# Recognition of a UspA domain-containing protein by a minibinder

Target, a UspA domain-containing protein: MYKKILVAFDGSEPSRNALDHAVSIANKWKSELRILSVVPRVMMPVFPDEGFGAAPITAAQDMSDYQEKMKNIYAKSLQEAEEDIKEAFPDLKVSTYLMEGRPSGIIVEEAEKENADLIVIGSRGLGGITGWILGSTSRRVVESCTKPILVVKNPQ

Starting binder: MERELTFRLEFDGKTEEEVRREFEEFARRAGYSPEVKRQLRNVFELYQLFKGSNADIYGNFRVSV

This is the structural model for those sequences.
């Protein structure tokens, strides 16, 4: 029986499908549903010989501004999802988390800390890969986590 | 002395009998510990909820040797 479910959400359609599955599970077993969004940390871009495009952001203030804008986008998407779920399922125990870091590492770490009974993820995130192949985040979570993982794939 | 054993179950296109058979084969390899039995039961309930859907479940077990 699943008492505590962790679902990864990034606003993409695959993650919305994953969220819908998690809601169904939580509604059936009266589980606590935790919705985790992870804002990727902006890493220094590698510009081997390309030298063109988005110039590296060298000022610490400019990096902070980009990271803050990303946080706000993820936060808004997460808030809208939470509001929709609470409206449709007012008795469901739902909480949200917004964190920064490497998505796969954060997902695994939070699932262990919370002693989640199930992790629910999409097969792809915002980066999108073909339907039968896991995205890099999903693949790393599957390879690293000792908790059961439901991977929700895109419809045909 | 611990080993990590994994299994993957696709929900789409599997009959209940096929799923039970896959669980028996995995339990044979992993051992019939109470933990393995409990986790397989939980996965079976997910299969019944979502059978025919486009989803996969990955089970990760640690087994003492």
């Amino acid at each position: 029986m699943y008492k505590k479910i962790l679902v990864a959400f990034d606003g993409s359609e695959p993650s919305r499908n994953a969220l819908d599955h998690a809601v169904s599970i939580a509604n059936k077993w009266k589980s606590e549903l935790r919705i985790l969004s992870v804002v990727p940390r902006v890493m220094m871009p590698v510009f081997p010989d390309e030298g063109f495009g988005a110039a590296p952001i060298t000022a610490a203030q400019d990096m902070s501004d980009y990271q803050e804008k990303m946080k706000n986008i993820y936060a808004k998407s997460l808030q809208e999802a939470e509001e929709d779920i609470k409206e449709a399922f007012p008795d469901l125990k739902v909480s949200t988390y917004l964190m920064e870091g490497r998505p796969s590492g954060i997902i695994v770490e939070e699932a262990e800390k919370e002693n989640a009974d199930l992790i629910v993820i999409g097969s792809r995130g915002l980066g999108g890969i073909t339907g039968w192949i896991l995205g890099s985040t999903s693949r790393r979570v599957v390879e690293s986590c000792t908790k059961p993982i439901l991977v929700v794939k895109n419809p045909q | 002395m611990e080993r990590e054993l994994t299994f993957r179950l696709e929900f789409d296109g599997k009959t209940e009998e096929e799923v039970r058979r896959e669980f028996e084969e995995f339990a044979r390899r992993a051992g019939y510990s109470p933990e393995v039995k409990r986790q397989l039961r939980n996965v079976f309930e997910l299969y019944q909820l979502f059978k025919g859907s486009n989803a996969d479940i990955y089970g990760n077990f640690r087994v003492s040797v």

All structures, and all gains and losses described here, are computational estimates rather than measurements.

## Design 1

The binder receives p.Phe50Tyr and p.Tyr58Leu. Its helical Phe50 rests on target His21, Ser24, Ile25 and Leu150, while its strand residue Tyr58 covers target Val142 and Val151 and pairs backbones with Ile149.

The modelled interface deteriorates sharply, leaving no reliable placement. Burying a hydroxyl or losing an aromatic ring could each be costly.

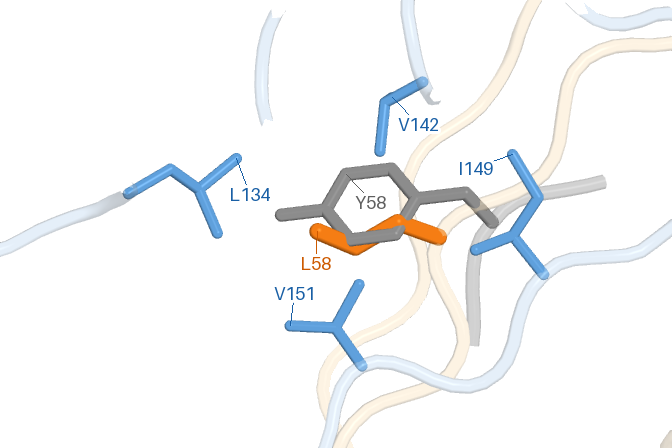
The p.Tyr58Leu site with target Leu134, Val142, Ile149 and Val151; close-ups show old side chains gray, new ones orange and target residues blue. In every panel, a dashed line is a polar contact in that particular model; the text counts only contacts that most of the models share.

## Design 2

The swaps are p.Glu45Ala, in the helix against target Trp29, and p.Ala55Val, in the strand grazing target Leu150 through Lys153.

A stronger binder is expected, and this becomes the running best. Binder Ala45 still meets target Trp29, and Val55 settles on target Leu150 and Val152, although binder Phe11 leaves that leucine. Fuller hydrophobic packing plausibly helps, but neither swap is tested alone.

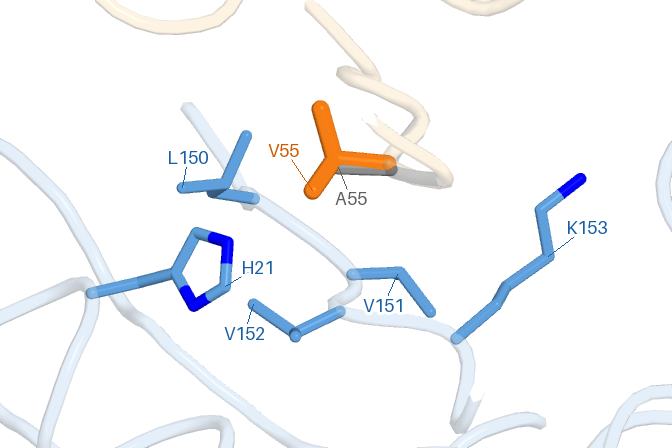
The p.Ala55Val swap beside target His21, Leu150 and Val152.

## Design 3

Here p.Leu46Val accompanies p.Arg62Tyr. Binder Leu46 reaches from the helix to target Tyr2, Ile25, Trp29 and Leu118; Arg62 brushes target Thr146.

The modelled interface deteriorates. Binder Tyr62 rests on target Thr146, but Val46 retains only target Tyr2, suggesting that valine is too short for this hydrophobic pocket.

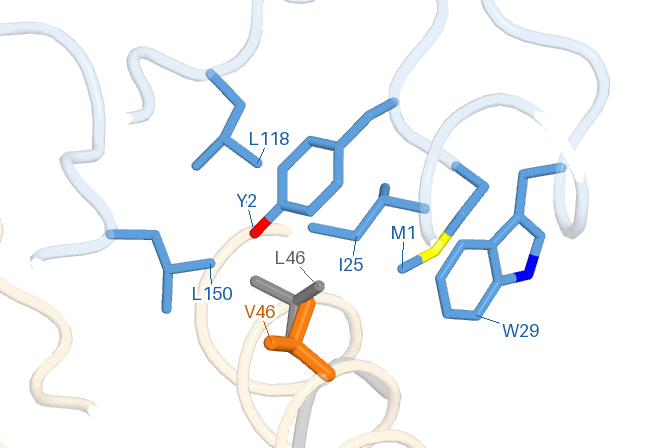
The p.Leu46Val swap among target Tyr2, Ile25, Trp29 and Leu118.

## Design 4

This design combines p.Arg8Glu, p.Leu46Val and p.Asn54Gln. Binder Arg8 lies near the like-charged target Lys153, to which the loop residue Asn54 hydrogen-bonds; Leu46 fills its pocket.

It is expected to be a much weaker binder. Glu8 finds no lasting partner, Gln54 keeps the backbone pairing but drops the additional hydrogen bond, and Val46 again reaches only target Tyr2. These losses probably outweigh any relief of repulsion.

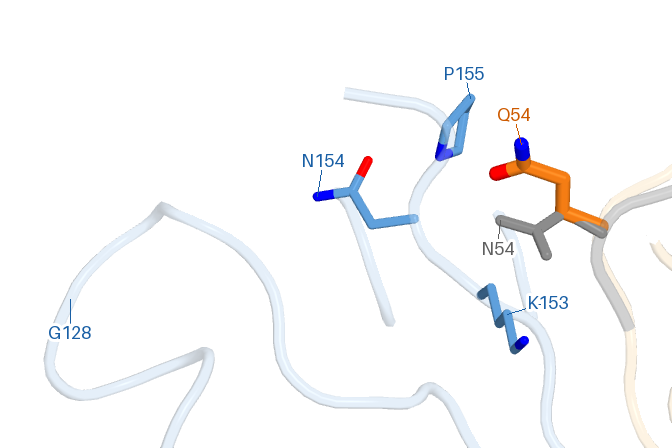
The p.Asn54Gln swap near target Lys153, Asn154 and Pro155.

## Design 5

The swaps are p.Glu10Pro, p.Asn42Ala and p.Asn54Asp. Binder Glu10 has no stable target partner, Asn42 meets target Met1 and Tyr2, and Asn54 holds target Lys153.

Marked deterioration of the modelled interface follows, with no dependable pose. Proline may disrupt the binder's first strand, though the other swaps could contribute.

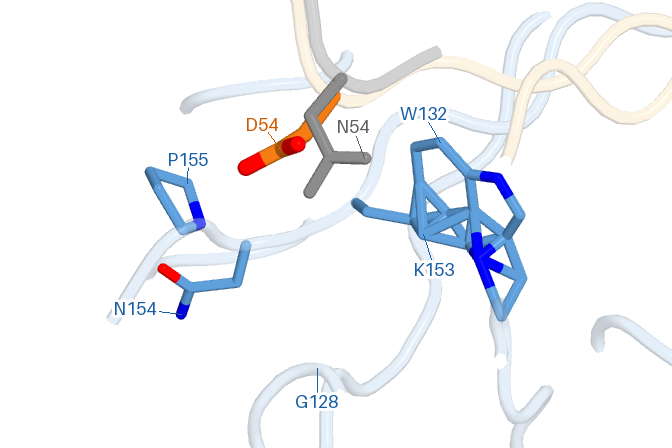
The p.Asn54Asp swap near target Trp132, Lys153 and Asn154.

## Design 6

With p.Asn54Thr and p.Ile57Ser, the binder alters its loop contact with target Lys153 and a strand residue lying on target Ile149 and Leu150.

A far weaker binder is expected, and its position is uncertain. Small, polar serine is probably a poor cover for that hydrophobic surface.

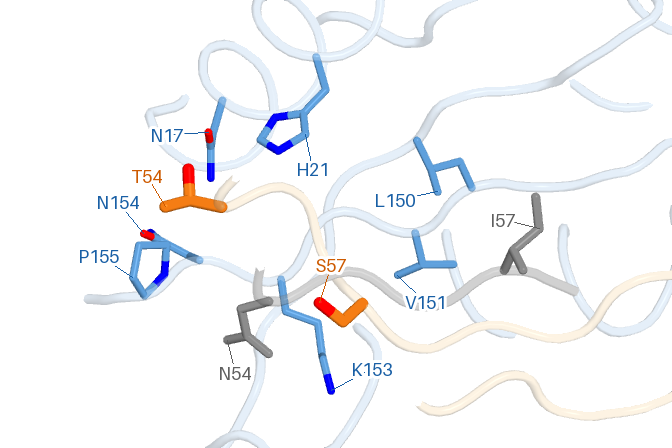
The p.Asn54Thr and p.Ile57Ser swaps, overlaid on the earlier pose, with target His21, Leu150 and Lys153.

## Design 7

Next come p.Arg8Gln, near target Lys153, and p.Ala45Ile, against target Trp29.

The modelled interface deteriorates severely, and no convincing arrangement emerges. Branched isoleucine may fit the helix poorly here, or the binder's fold may need Arg8; contacts cannot decide.

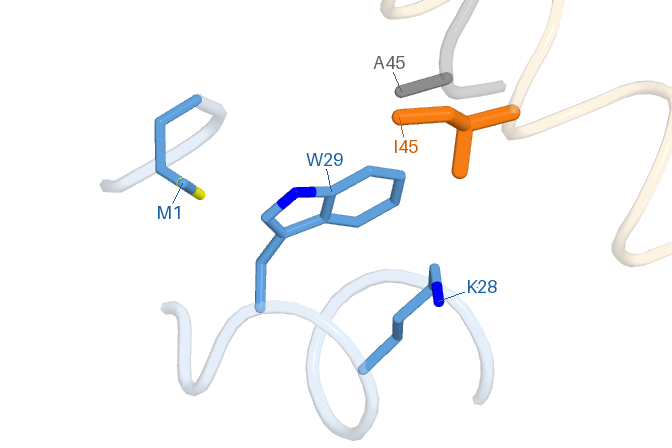
The p.Ala45Ile swap beside target Met1, Lys28 and Trp29.

## Design 8

This design pairs p.Arg8Glu with p.Leu49Met. Binder Arg8 neighbours target Lys153, and the helical Leu49 lies on target Ile25, Lys28 and Trp29.

The expectation is a weaker binder. Met49 keeps those partners and adds target Ser24, while Glu8 forms no salt bridge and binder Ile57 leaves target Ile149. The contacts offer no clear explanation.

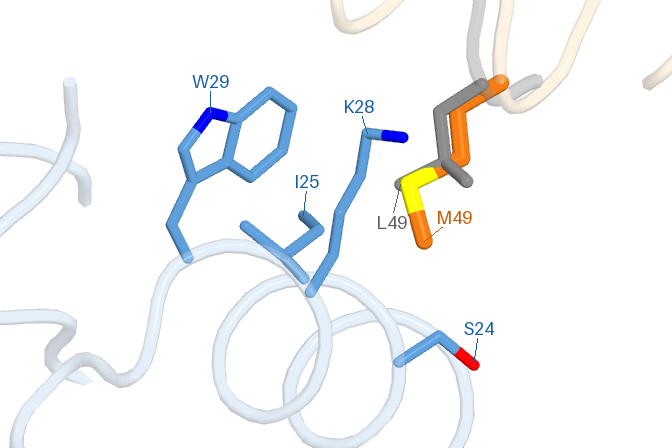
The p.Leu49Met swap with target Ser24, Ile25, Lys28 and Trp29.

## Design 9

The binder takes p.Phe50Tyr, p.Asp56Phe and p.Tyr58Lys. Phe50 faces the target helix around His21, Asp56 forms a salt bridge with target Lys153, and Tyr58 covers target Val142 and Val151.

The modelled interface deteriorates greatly, with no trustworthy pose. Charged lysine seems ill suited to the valines, but p.Phe50Tyr, shared with Design 1, and the bulk of Phe56 are also suspects.

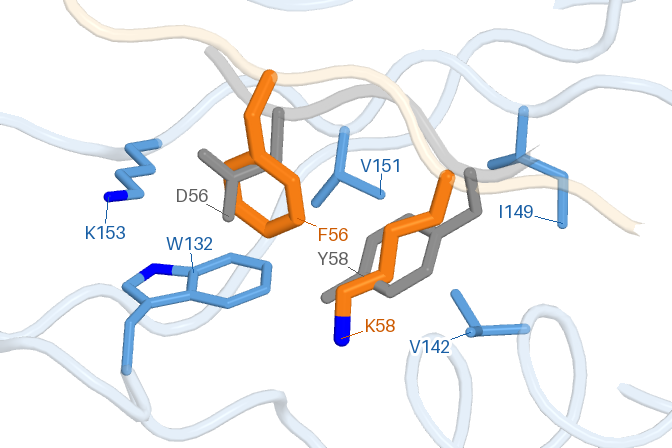
The p.Asp56Phe and p.Tyr58Lys swaps near target Val142, Val151 and Lys153.

## Design 10

Here p.Glu10Met, p.Leu46Ala and p.Asn54Gln change, respectively, a residue without steady target contact, the occupant of the target's Tyr2 pocket, and the partner of target Lys153.

The design is expected to be a much weaker binder and cannot be placed reliably. Alanine presumably underfills the pocket, as valine appears to.

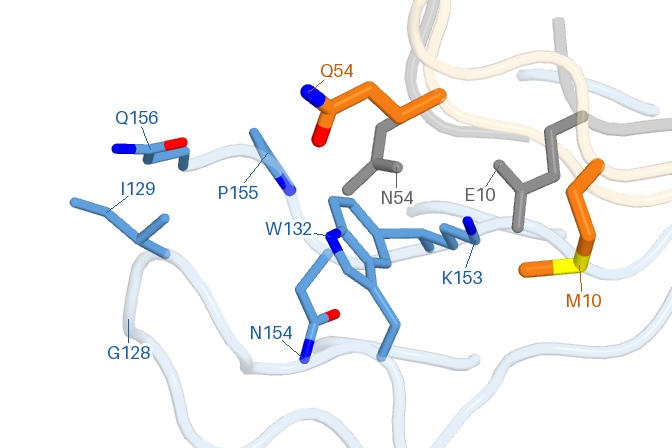
The p.Asn54Gln and p.Glu10Met swaps near target Trp132, Lys153 and Pro155.

## Design 11

The swaps are p.Val55Gln and p.Asn60Tyr. Binder Val55 sits on target Leu150 and Val152; Asn60 touches target Thr146 and hydrogen-bonds to the Cys145 backbone.

The modelled interface deteriorates. The binder shifts: Gln55 meets target His21 and Pro155, while Tyr60 takes over target Val142, Val151 and Ile149 from binder Tyr58. The strand appears to slide into a less favorable register.

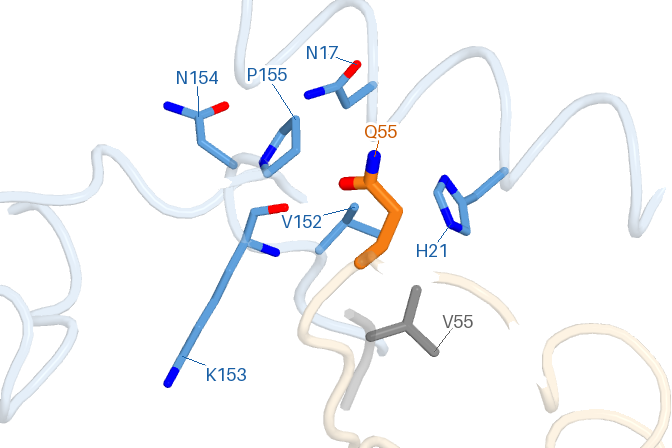
The p.Val55Gln swap, with the old binder overlaid on the new pose, near target His21, Val152 and Pro155.

## Design 12

In p.Leu49His and p.Asn54Ile, the outgoing residues touch target Ile25, Lys28 and Trp29, and target Lys153, respectively.

This is expected to be a weaker binder. His49 hydrogen-bonds to target Ser24 but leaves Ile25. Ile54 keeps the backbone pairing and adds target Pro155, yet loses the additional bond to Lys153. Either change in polarity might be responsible.

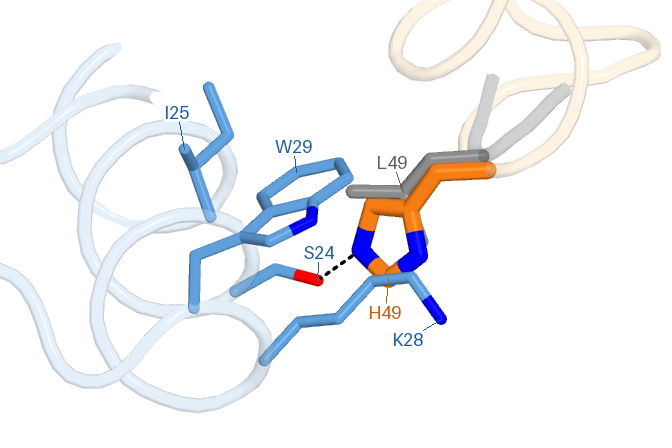
The p.Leu49His swap with target Ser24, Ile25, Lys28 and Trp29.

## Design 13

This design brings p.Asn42Gln, p.Val43Met and p.Val55Leu. Binder Asn42 contacts target Met1 and Tyr2, Val43 skims that tyrosine, and Val55 rests on target Leu150 and Val152.

The modelled interface improves, giving a new running best. Gln42 preserves its contacts, Met43 reaches target Pro148 and makes a backbone hydrogen bond to Tyr2, and Leu55 adds target His21. Binder Phe11 regains target Leu150, although Leu49 leaves target Ile25. Together, the longer side chains probably fill the interface better.

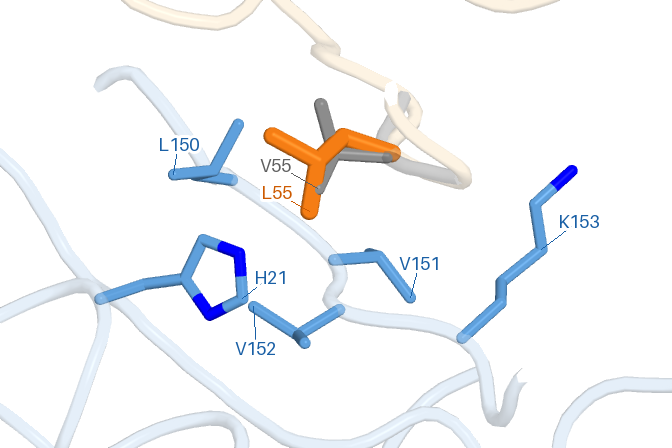
The p.Val55Leu swap among target His21, Leu150 and Val152.

## Design 14

The swaps are p.Leu49Phe and p.Asp56Val. Binder Leu49 touches target Lys28 and Trp29; Asp56 pairs backbones with target Val151 and forms a salt bridge with Lys153.

Expected to be a stronger binder, this becomes the running best. Phe49 adds target Ser24, Val56 preserves the pairing, and binder Glu10 takes over the salt bridge. Valine's preference for strands and phenylalanine's broad nonpolar face may both help.

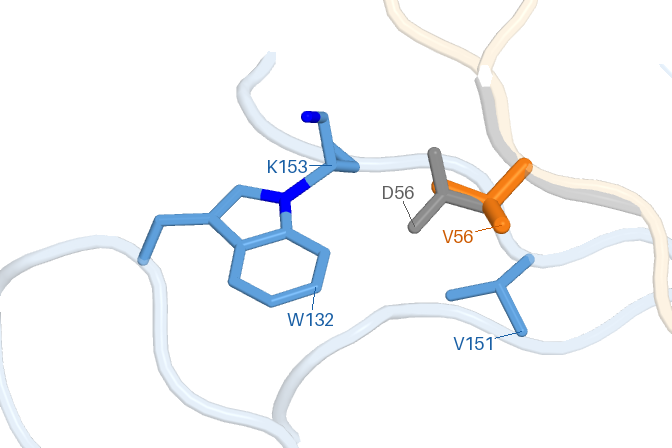
The p.Asp56Val swap beside target Trp132, Val151 and Lys153.

## Design 15

Here p.Gln39Ala joins p.Phe50Leu in the helix. Binder Gln39 grazes target Pro148, and Phe50 spans target His21, Ser24 and Ile25.

The modelled interface deteriorates. Ala39 has no lasting contact and Leu50 keeps only target Ile25, which binder Phe49 now also touches. Leucine seemingly cannot match the ring's coverage.

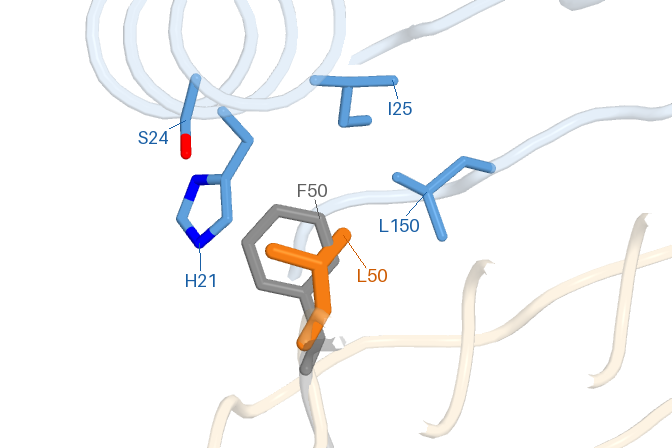
The p.Phe50Leu swap facing target His21, Ser24, Ile25 and Leu150.

## Design 16

The binder receives p.Tyr32Gly, p.Asn54Asp and p.Leu55Val. Its loop residue Tyr32 has no steady target contact, Asn54 pairs with target Lys153, and Leu55 touches target His21, Leu150 and Val152.

A weaker binder is expected. Asp54 gains no salt bridge, and Val55 loses target His21. That supports leucine at 55, although glycine could also loosen the binder's fold.

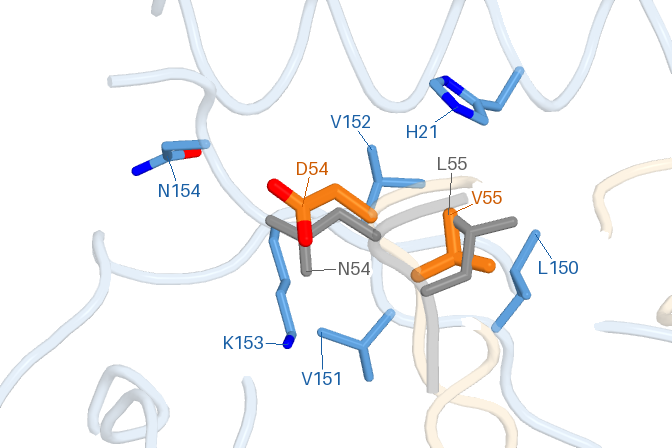
The p.Asn54Asp and p.Leu55Val swaps near target His21, Val152 and Lys153.

## Design 17

The swaps are p.Gln42Val and p.Val56Tyr. Binder Gln42 engages target Met1 and Tyr2 through packing and hydrogen bonds; Val56 adjoins target Val151 and Lys153.

The modelled interface deteriorates steeply. Tyr56 adds target Trp132, but Val42 only leans on target Tyr2, and binder Leu46 leaves target Trp29. A loosened hold on the target's N-terminus may be the cause.

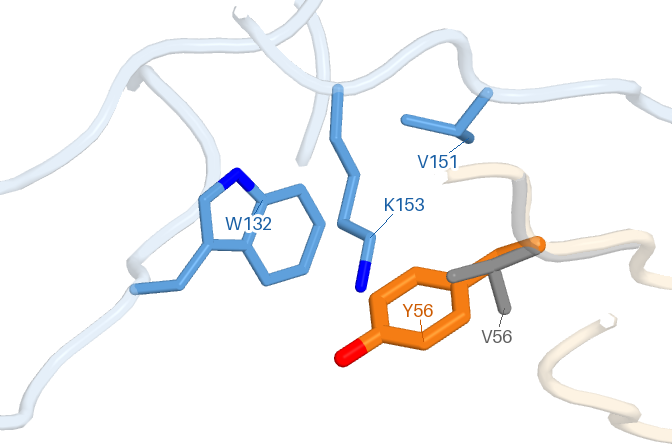
The p.Val56Tyr swap beside target Trp132, Val151 and Lys153.

## Design 18

This design combines p.Tyr58Met and p.Asn60Tyr. Binder Tyr58 covers target Val142 and Val151, while Asn60 hydrogen-bonds to the backbone of target Val142 and Cys145.

It is expected to be a weaker binder. The pose moves, with Tyr60 taking the former site of Tyr58, Met58 pairing with target Val151, and binder Glu10 losing its salt bridge. As in Design 11, tyrosine at 60 seems to pull the strand out of register.

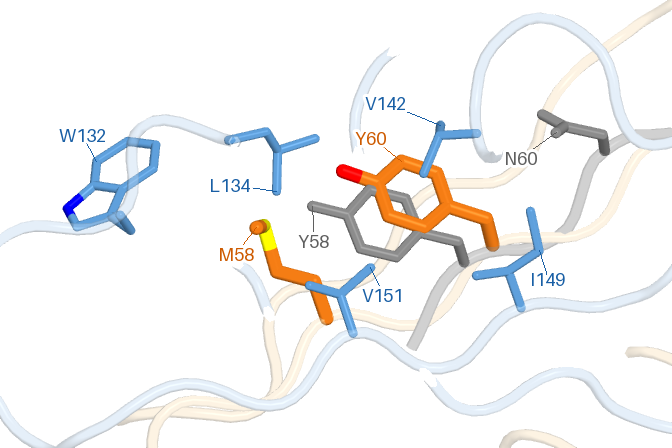
The p.Tyr58Met and p.Asn60Tyr swaps, with the old binder overlaid on the new pose, near target Val142, Ile149 and Val151.

## What the target asks of a binder

Design 14 is the overall best, with a confidently modelled interface, and is expected to be a much stronger binder than the start.

Its sequence: MERELTFRLEFDGKTEEEVRREFEEFARRAGYSPEVKRQLRQMFALYQFFKGSNLVIYGNFRVSV

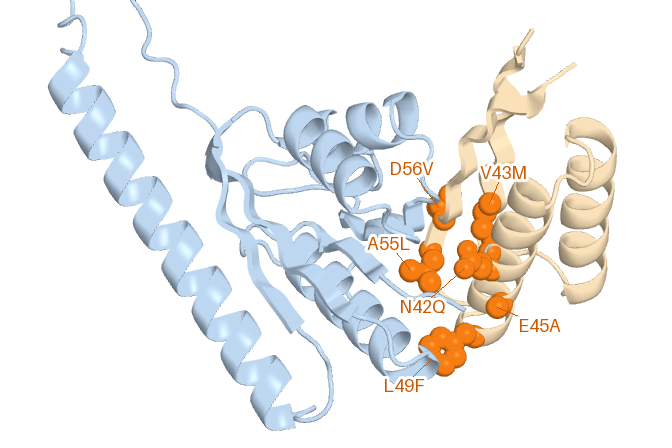
The final complex, with the target pale blue, the binder pale orange and side chains differing from the start as orange spheres.

The predictions favor a helix and a strand working together, though combined swaps leave individual contributions uncertain. In the binder's helix, they favor Gln42 hydrogen-bonding at the target's N-terminus, Met43 against target Pro148, a small Ala45, and Leu46 filling the pocket by target Tyr2. Phenylalanines at 49 and 50 cover the target helix from His21 to Trp29.

The binder's strand pairs with target Ile149 through Lys153. Here the predictions favor Asn54 at its entrance, nonpolar Leu55 and Ile57, compact Val56, aromatic Tyr58 over the target's valines, and Asn60 bonding to target backbone. Binder Glu10 supplies the countercharge to target Lys153.

Designs fare worse in the models when they shorten binder positions 46 or 50, add a hydroxyl at 50, replace Arg8, Asn54 or Tyr58, put polar residues at 55 or 57, or place an aromatic ring at 56 or 60.